Interviewer: A glutamate sits midway along an acidic helix of our target, a recombinase, facing the light chain of an antibody Fv.

The target sequence is: MKGKTRTKEEIEFQNRIAGIGCIVCLNNGVENHEVSIHHIDGRTKAGAHFKVLPLCYPHHQLKDNSKPKRWFTLHDNKAEFEREYGTQYELLEQCEGMI

The starting Fv is: VH: EVKLVESGGGLVKPGGSLKLSCAASGFTFSFSFMSWVRQTPEKRLEWVATINNAGSVKYSLDSVKGRFTFFRDNARNTLYLQMSSLRSEDTAMYFCSRPLTIRQPPYWGQGTLVTVSS VL: DVLMTQTPLSLPVGLGDQASISCRSSQSLVSKYGIIYLEWYLQKPGQSPKLLIYKVSNRLSGVPDRFSGSGSGTDFTLKISRVEAEDLGVYYCFQRVPNSMTFGGGTKLEIK

This is the structural model for those sequences.
């Protein structure tokens, strides 16, 4: 089911978040602006459009087997992702401080 | 290896000015928040200022607002603290710090001493 | 402004003794997402402060397991199970809620 329609403030926030680039790549010293917006708690709860992370496709949705063995995706390897890269809310607080 | 090297400290009279610099290397400076922290002669630690990676968001200790300005030059990997209207209570060792990040430990330079005395 | 009160100010110990240092905040340190950014630092003579414990209880890599942190809300404790000579110095707690970053007053751990 689709989430709620975004307000102007939510769209502006998400655009600023996306402007960071992939937060995991950045923390590993790599600038990568090929990102999508990941919703931490889905799209339907109150405040959902402010609980977002900018992630590149390999860190977000699908394992890229051309990357090193310790490359983890949030969708497929959540526990490993969070152990290696930080929890989703830690990353969100980092992103909020950057914009 | 991370290095932070502070400079610009010295002896100055009350009401005077100093500009501190912090040269950074061994990490991607432009991706990191940076802070100034000071340690008084009584060994109290006081956080003075924090600046985000882009320099667009800044926070500082209330007692230095209006007297201290801080900024960064990401092209030169340098953090600055411009101090003015200095008071005796500003006497301290001033440290440049890269704060703790999610997976990287904090790093503190060795500091530069500022002495405000008649 | 978040006040951090650290006790005791001075803690004389014998080598091998257990040491316990308390830190109390004037308000809850829980972030809006439930994270507690409470840290413990050690400053040895002639050195800058070094991180030991972050997020209440997580030891930084290389910190011996004789160091442990605990607490919640406003009350936090650092324990050293068997004090060694290299543990001597001044310990500080530190908090970083949004827009506030505050150190405790310090606890000097010294040989009695």
């Amino acid at each position: 089911m689709k989430g709620k329609t975004r307000t102007k403030e939510e769209i502006e926030f998400q655009n600023r978040i996306a402007g960071i680039g992939c937060i995991v790549c950045l923390n590993n010293g790599v600038e990568n602006h090929e990102v999508s917006i990941h919703h931490i708690d889905g799209r339907t709860k109150a405040g959902a459009h402010f609980k977002v992370l900018p992630l590149c496709y390999p860190h977000h949705q699908l394992k890229d087997n051309s990357k090193p063995k310790r490359w983890f995706t949030l969708h497929d390897n959540k526990a490993e992702f969070e152990r290696e890269y930080g929890t989703q809310y830690e990353l969100l607080e980092q992103c909020e401080g950057m914009i | 290896e991370v290095k932070l090297v502070e400079s610009g400290g010295g002896l100055v009279k009350p009401g005077g000015s100093l500009k501190l610099s912090c040269a950074a290397s061994g990490f991607t400076f432009s991706f990191s928040f940076m802070s100034w922290v000071r340690q008084t002669p009584e060994k109290r630690l006081e956080w003075v200022a924090t600046i985000n990676n882009a320099g667009s968001v800044k926070y500082s200790l209330d007692s230095v607002k209006g007297r201290f300005t801080f900024f960064r030059d990401n092209a030169r990997n340098t953090l600055y603290l411009q101090m003015s209207s200095l008071r005796s209570e500003d006497t301290a060792m001033y440290f440049c710090s890269r704060p703790l990040t999610i997976r990287q430990p904090p790093y503190w330079g060795q500091g530069t001493l500022v002495t405000v005395s008649s | 402004d978040v006040l951090m009160t650290q006790t005791p100010l001075s803690l004389p110990v014998g080598l091998g003794d257990q040491a316990s240092i308390s830190c109390r905040s004037s308000q809850s340190l829980v972030s809006k997402y439930g994270i507690i950014y409470l840290e413990w630092y050690l400053q040895k003579p002639g050195q800058s402060p070094k991180l030991l414990i972050y997020k209440v209880s997580n030891r930084l890599s290389g910190v011996p397991d004789r160091f442990s942190g605990s607490g919640s809300g406003t009350d936090f404790t650092l324990k050293i199970s068997r004090v060694e000579a290299e543990d001597l110095g001044v310990y500080y707690c530190f908090q970083r809620v949004p827009n506030s970053m505050t150190f405790g007053g310090g606890t000097k751990l010294e040989i009695k």

How do they meet?

Designer: The structures and the direction of every binding change are computed predictions, unconfirmed by measurement. H: and L: mark the antibody's heavy and light chains, each numbered sequentially, and target residues have no prefix.

That glutamate is E93, hydrogen-bonded to L:S31 and L:Y37. On either side, E90 and E96 form salt bridges with L:K55 and L:K32, respectively. The heavy chain covers both ends of the helix and a patch around L26.

Interviewer: What happens with F to L at position H:33, N to D at H:52 and Y to F at L:37?

Designer: The predicted effect is strongly negative. Originally, H:F33 lies against G97 and M98, H:N52 bonds to the M98 backbone, and L:Y37 bonds to E93. The mutant cannot be placed reliably. Losing the tyrosine hydroxyl or adding a carboxylate near an acidic surface could hurt, but their effects are not separated.

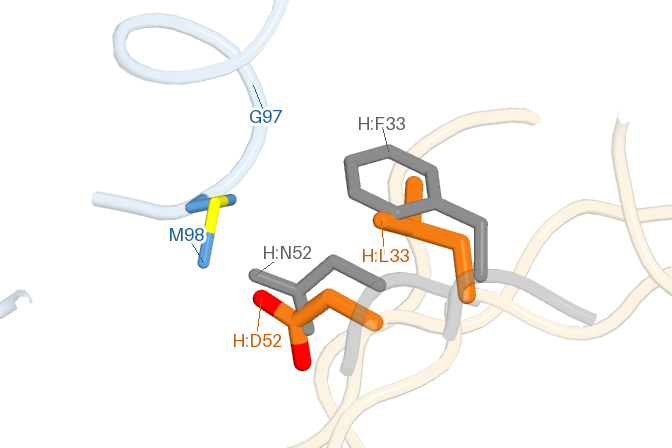
F to L at H:33 and N to D at H:52 are overlaid on the earlier pose, with old side chains gray, new ones orange, and target G97 and M98 blue. In every panel, a dashed line is a polar contact in that particular model; some don't hold up in repeat predictions, and the text doesn't count them.

Interviewer: And S to T at position L:31, in CDR-L1?

Designer: Neutral, by prediction. Both residues hydrogen-bond to E93, and the extra methyl seems to add nothing. The starting Fv remains the working design.

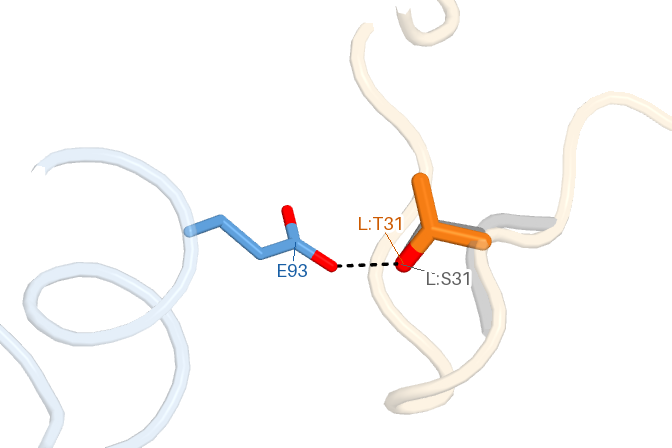
S to T at L:31 is shown with target E93.

Interviewer: What about its neighbor, K to Y at position L:32?

Designer: That has a large negative predicted effect. Lysine pairs with E96, whereas the tyrosine mutant has no dependable binding geometry. The likely cost is losing a complementary charge, accommodating a bulky ring, or both. Lysine stays.

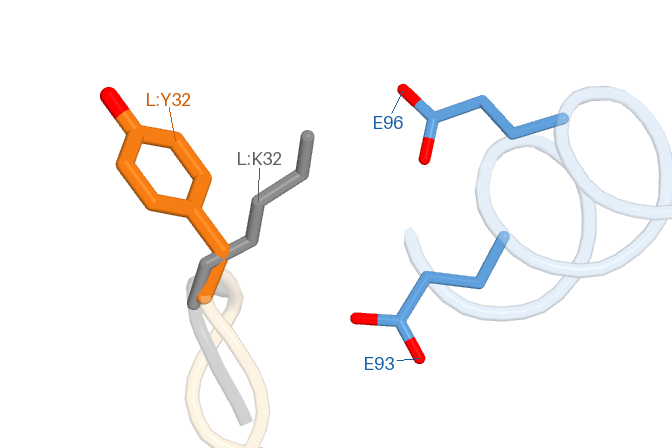
K to Y at L:32 appears beside target E93 and E96.

Interviewer: How does L to E at position L:60 fare?

Designer: Predicted binding is essentially unchanged. Neither residue at this CDR-L2 position keeps in contact with the target, which probably explains why the charge is tolerated. The mutation is not kept.

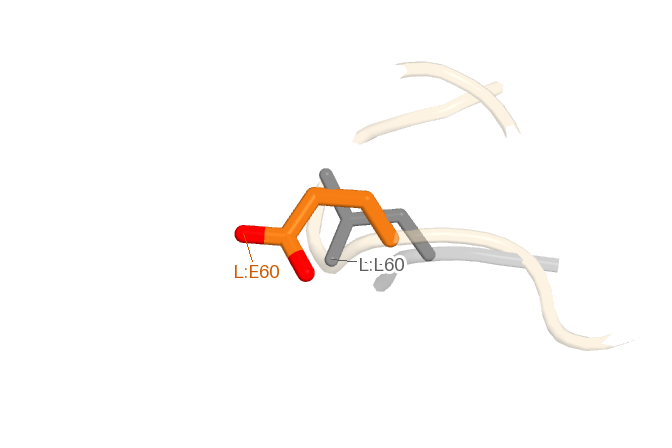
L to E at L:60 is shown with no target residue close enough to draw.

Interviewer: And F to L at position H:33 by itself?

Designer: The predicted effect is neutral, so phenylalanine stays. Leucine loses this CDR-H1 position's hold on G97 and M98, while H:K58 gains a hydrogen bond to the I99 backbone, perhaps compensating. This mutation alone therefore does not explain the earlier triple mutant.

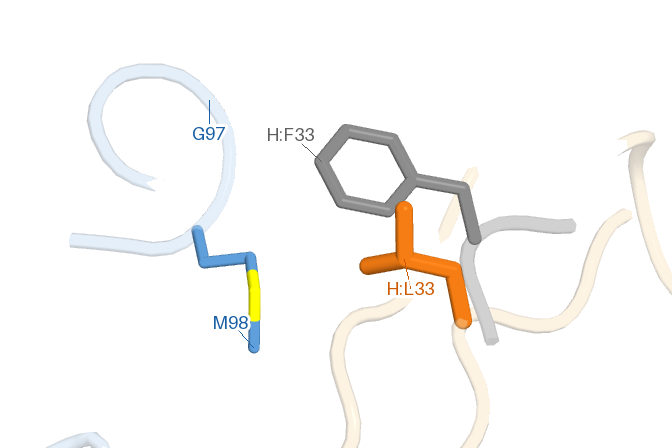
F to L at H:33 is drawn with target G97 and M98.

Interviewer: What does K to N at position L:55 do?

Designer: It makes no appreciable predicted difference and is set aside. The CDR-L2 lysine rests against E90 and pairs with its charge, while the shorter, neutral asparagine only grazes it. The bond from H:K58 to the I99 backbone appears again and may offset the loss.

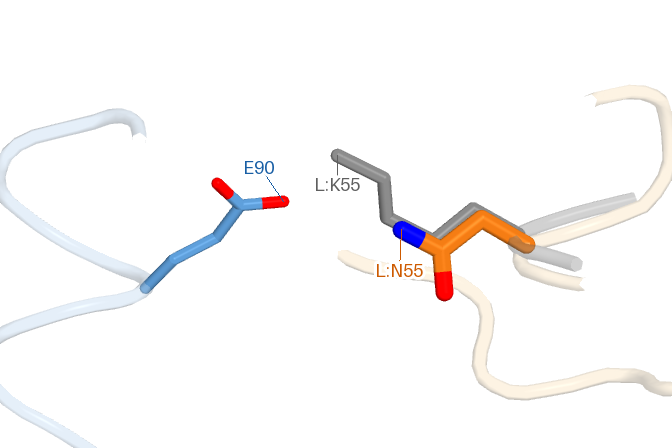
K to N at L:55 is shown beside target E90.

Interviewer: Take F to P at position H:31, N to T at H:52 and Y to L at L:33.

Designer: Their predicted effect is sharply negative, and none is retained. In the working design, H:F31 touches L26, G29 and E31, and H:N52 bonds to the M98 backbone. L:Y33 spreads across Y89, L92, E93 and E96, hydrogen-bonding to E96. The mutant's placement is uncertain. Leucine lacks that ring and hydroxyl, and proline may distort CDR-H1, but no single mutation can be blamed.

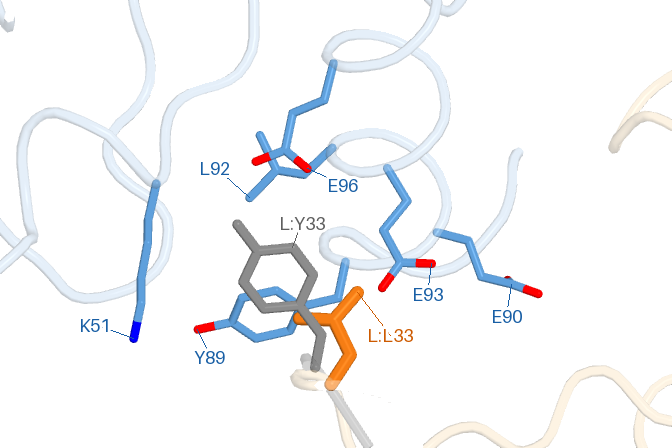
Y to L at L:33 is overlaid on the earlier pose among target Y89, L92, E93 and E96.

Interviewer: What about T to S at position H:28?

Designer: The prediction is neutral. Either side chain merely brushes G29, so the methyl probably does little at this edge of the interface. The working design is still the starting one.

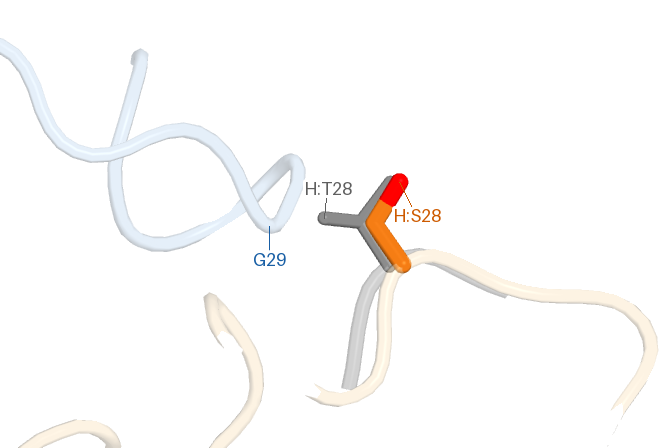
T to S at H:28 appears near target G29, with the old binder overlaid on the new pose.

Interviewer: And I to V at position H:102, in CDR-H3?

Designer: The predicted effect is positive, and this mutant becomes the working design. Isoleucine touches Y85, G86, E90 and L91. Valine, one carbon smaller, keeps E90, and H:K58 gains its bond to the I99 backbone. A smaller side chain may let the loop settle more comfortably, but the contacts alone don't explain the gain, since that bond also appears in neutral mutants.

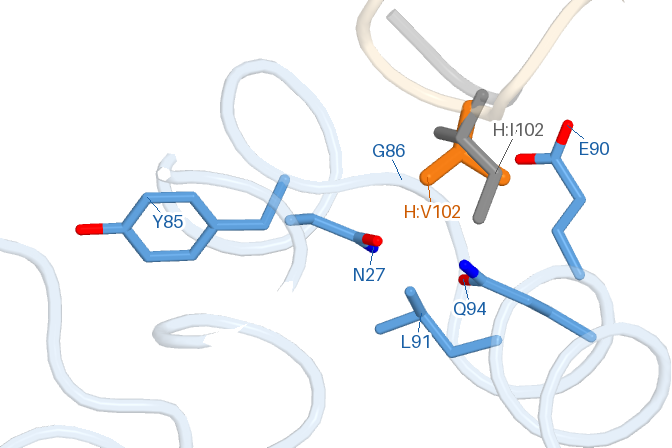
I to V at H:102 is drawn among target Y85, G86, E90 and L91.

Interviewer: What comes of S to I at position H:56, K to L at H:58 and S to N at L:31?

Designer: Together they have a positive predicted effect, and all join the working design. In CDR-H2, H:56 has no lasting target contact before or after, while H:L58 still rests on G97 but gives up lysine's bond to I99. L:N31 preserves the hydrogen bond to E93. Leucine may suit the exposed surface at a glycine, but no new contact accounts for the result, and the credit cannot be divided.

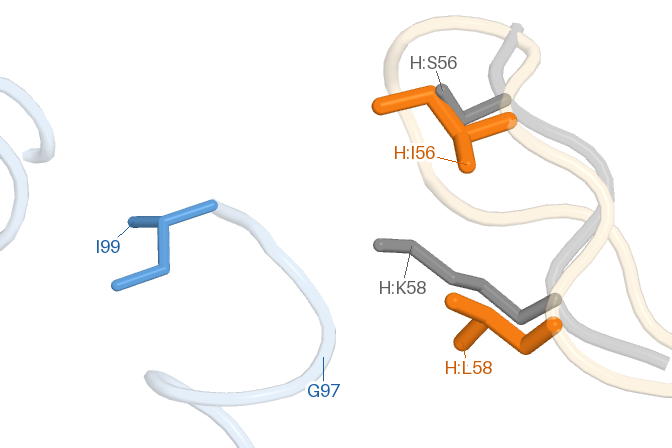
K to L at H:58 and S to I at H:56 are shown with target G97 and I99.

Interviewer: And N to T at position H:53, L to E at H:58 and Y to M at L:33?

Designer: Strongly negative in the prediction, so the working design stands. Beforehand, H:N53 meets M98, H:L58 meets G97, and L:Y33 lies along the helix and bonds to E96. Afterward, no trustworthy arrangement emerges. Methionine cannot replace the tyrosine hydroxyl, and glutamate brings negative charge toward an acidic helix, though neither cause is isolated.

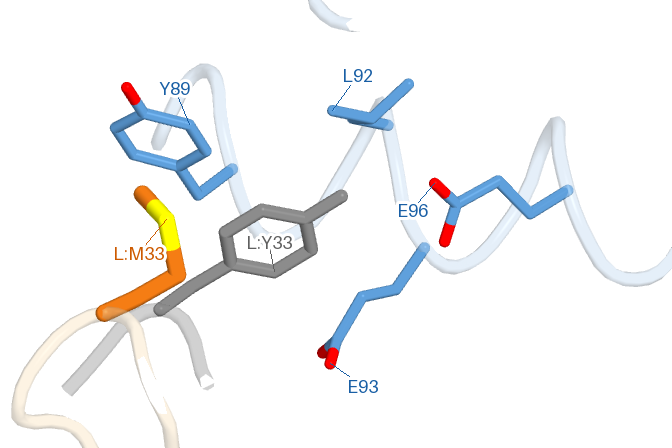
Y to M at L:33 is overlaid on the earlier pose beside target Y89, L92, E93 and E96.

Interviewer: What does F to E at position H:33 give?

Designer: A large negative predicted effect, and the mutation is dropped. The ring's contacts with G97 and M98 vanish, and glutamate makes no stable replacement. Leucine loses them too without penalty, albeit in an earlier background, so I infer that the trouble is placing a charge beside this nonpolar patch.

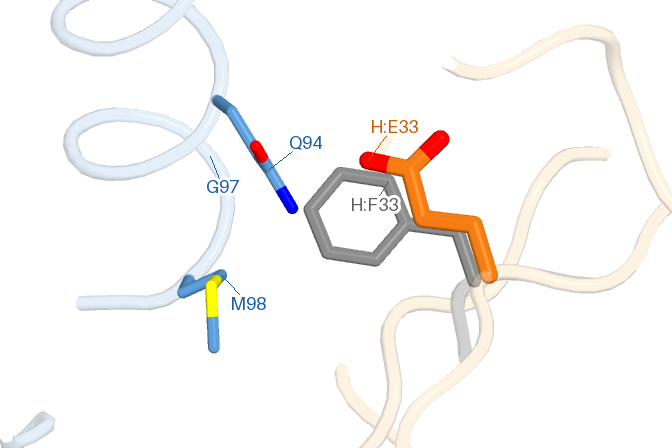
F to E at H:33 appears with target Q94, G97 and M98.

Interviewer: How about F to Y at position H:31, F to W at H:33 and N to S at H:52?

Designer: The combined predicted effect is heavily negative, and none carries forward. The working design has H:F31 against L26 and G29, H:F33 against G97 and M98, and H:N52 now bonded to the G97 backbone. The mutant has no convincing fit. Larger rings may crowd the surface, or serine may fall short of the backbone.

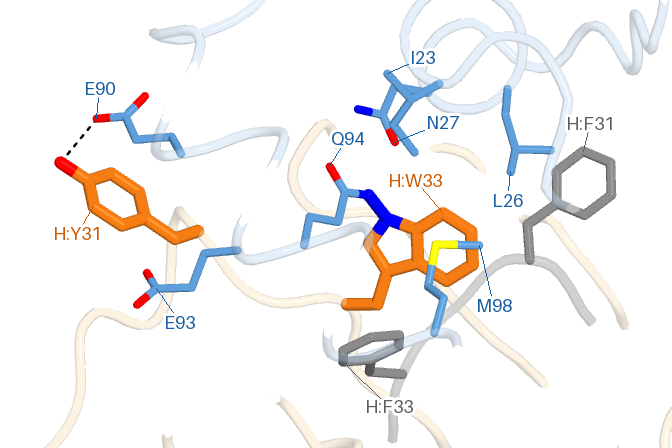
F to W at H:33 and F to Y at H:31 are drawn with target residues including L26, N27, Q94 and M98.

Interviewer: And T to I at position H:101?

Designer: Here the predicted effect is positive, and the working design takes the mutation. Threonine has no persistent target contact, whereas isoleucine leans on Q94. Its CDR-H3 neighbors adjust too: H:V102 trades a contact with G86 for Q94, and H:R103 leaves Y85 and gains a salt bridge to E90. The larger nonpolar side chain plausibly covers glutamine's methylene groups and helps seat the loop.

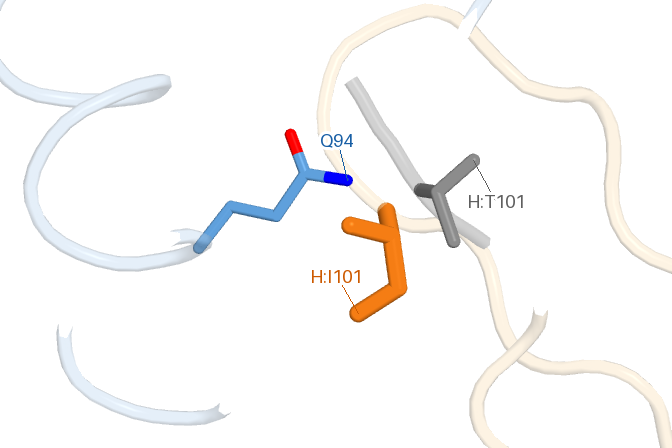
T to I at H:101 is shown beside target Q94.

Interviewer: What about I to L at position H:101?

Designer: Predicted binding holds about level, so isoleucine stays. Both isomers touch Q94, suggesting that nonpolar bulk matters more here than where the side chain branches.

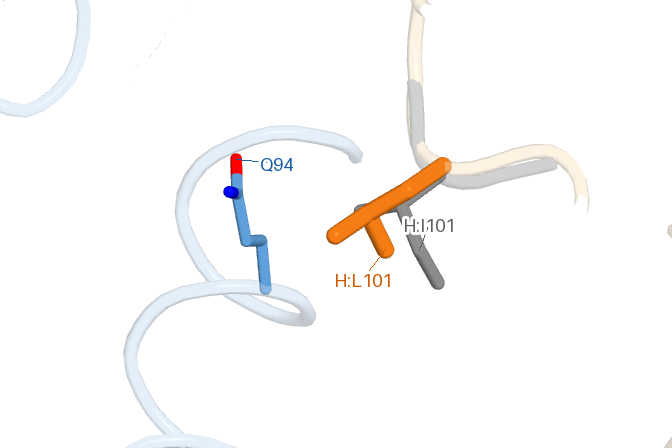
I to L at H:101 is drawn with target Q94.

Interviewer: And F to H at position H:31?

Designer: The predicted effect is neutral, and phenylalanine remains. Histidine keeps the contacts with L26 and G29, reaches E31, and hydrogen-bonds to both E31 and the L26 backbone. Those bonds may only repay the cost of taking polar groups out of water.

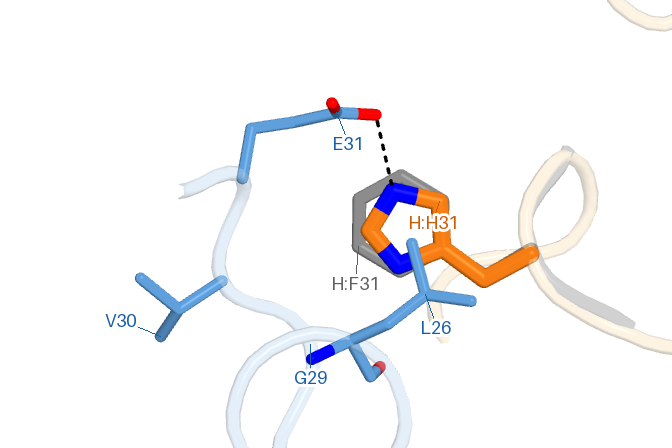
F to H at H:31 appears among target L26, G29, V30 and E31.

Interviewer: Which design comes out best overall?

Designer: The working design carrying S to I at H:56, K to L at H:58, T to I at H:101, I to V at H:102 and S to N at L:31. Relative to the start, the predicted effect is strongly positive, and the interface is modelled with confidence.

Its sequence is: VH: EVKLVESGGGLVKPGGSLKLSCAASGFTFSFSFMSWVRQTPEKRLEWVATINNAGIVLYSLDSVKGRFTFFRDNARNTLYLQMSSLRSEDTAMYFCSRPLIVRQPPYWGQGTLVTVSS VL: DVLMTQTPLSLPVGLGDQASISCRSSQSLVNKYGIIYLEWYLQKPGQSPKLLIYKVSNRLSGVPDRFSGSGSGTDFTLKISRVEAEDLGVYYCFQRVPNSMTFGGGTKLEIK

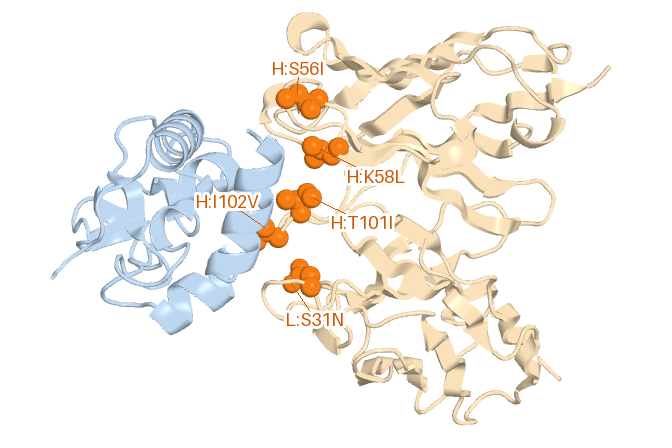
The whole final complex shows the target in pale blue and the binder in pale orange, with side chains that differ from the start as orange spheres.

Interviewer: What does this target want from a binder?

Designer: The predictions favor hydrogen-bond donors and positive charges along its acidic helix. E93 takes L:Y37 and a small polar residue at L:31. E96 takes the hydroxyl of L:Y33, whose ring covers Y89, L92 and E93. E90 pairs with H:R103 and L:K55, though asparagine is tolerated at L:55. Lysine is much preferred to tyrosine at L:32, even though its salt bridge is not among the final contacts.

They also favor nonpolar side chains of fitting size: isoleucine or leucine at H:101 against Q94, valine at H:102 against E90, L91 and Q94, and phenylalanine at H:33 over G97 and M98, with leucine tolerated. Nearby, H:N52 bonds to the backbone, while phenylalanine or histidine at H:31 serves the L26 patch.

They disfavor glutamate at H:33. Every combination that replaces H:N52, L:Y33 or L:Y37 is also strongly negative for predicted binding, so those residues are safest kept, although their individual contributions remain unresolved.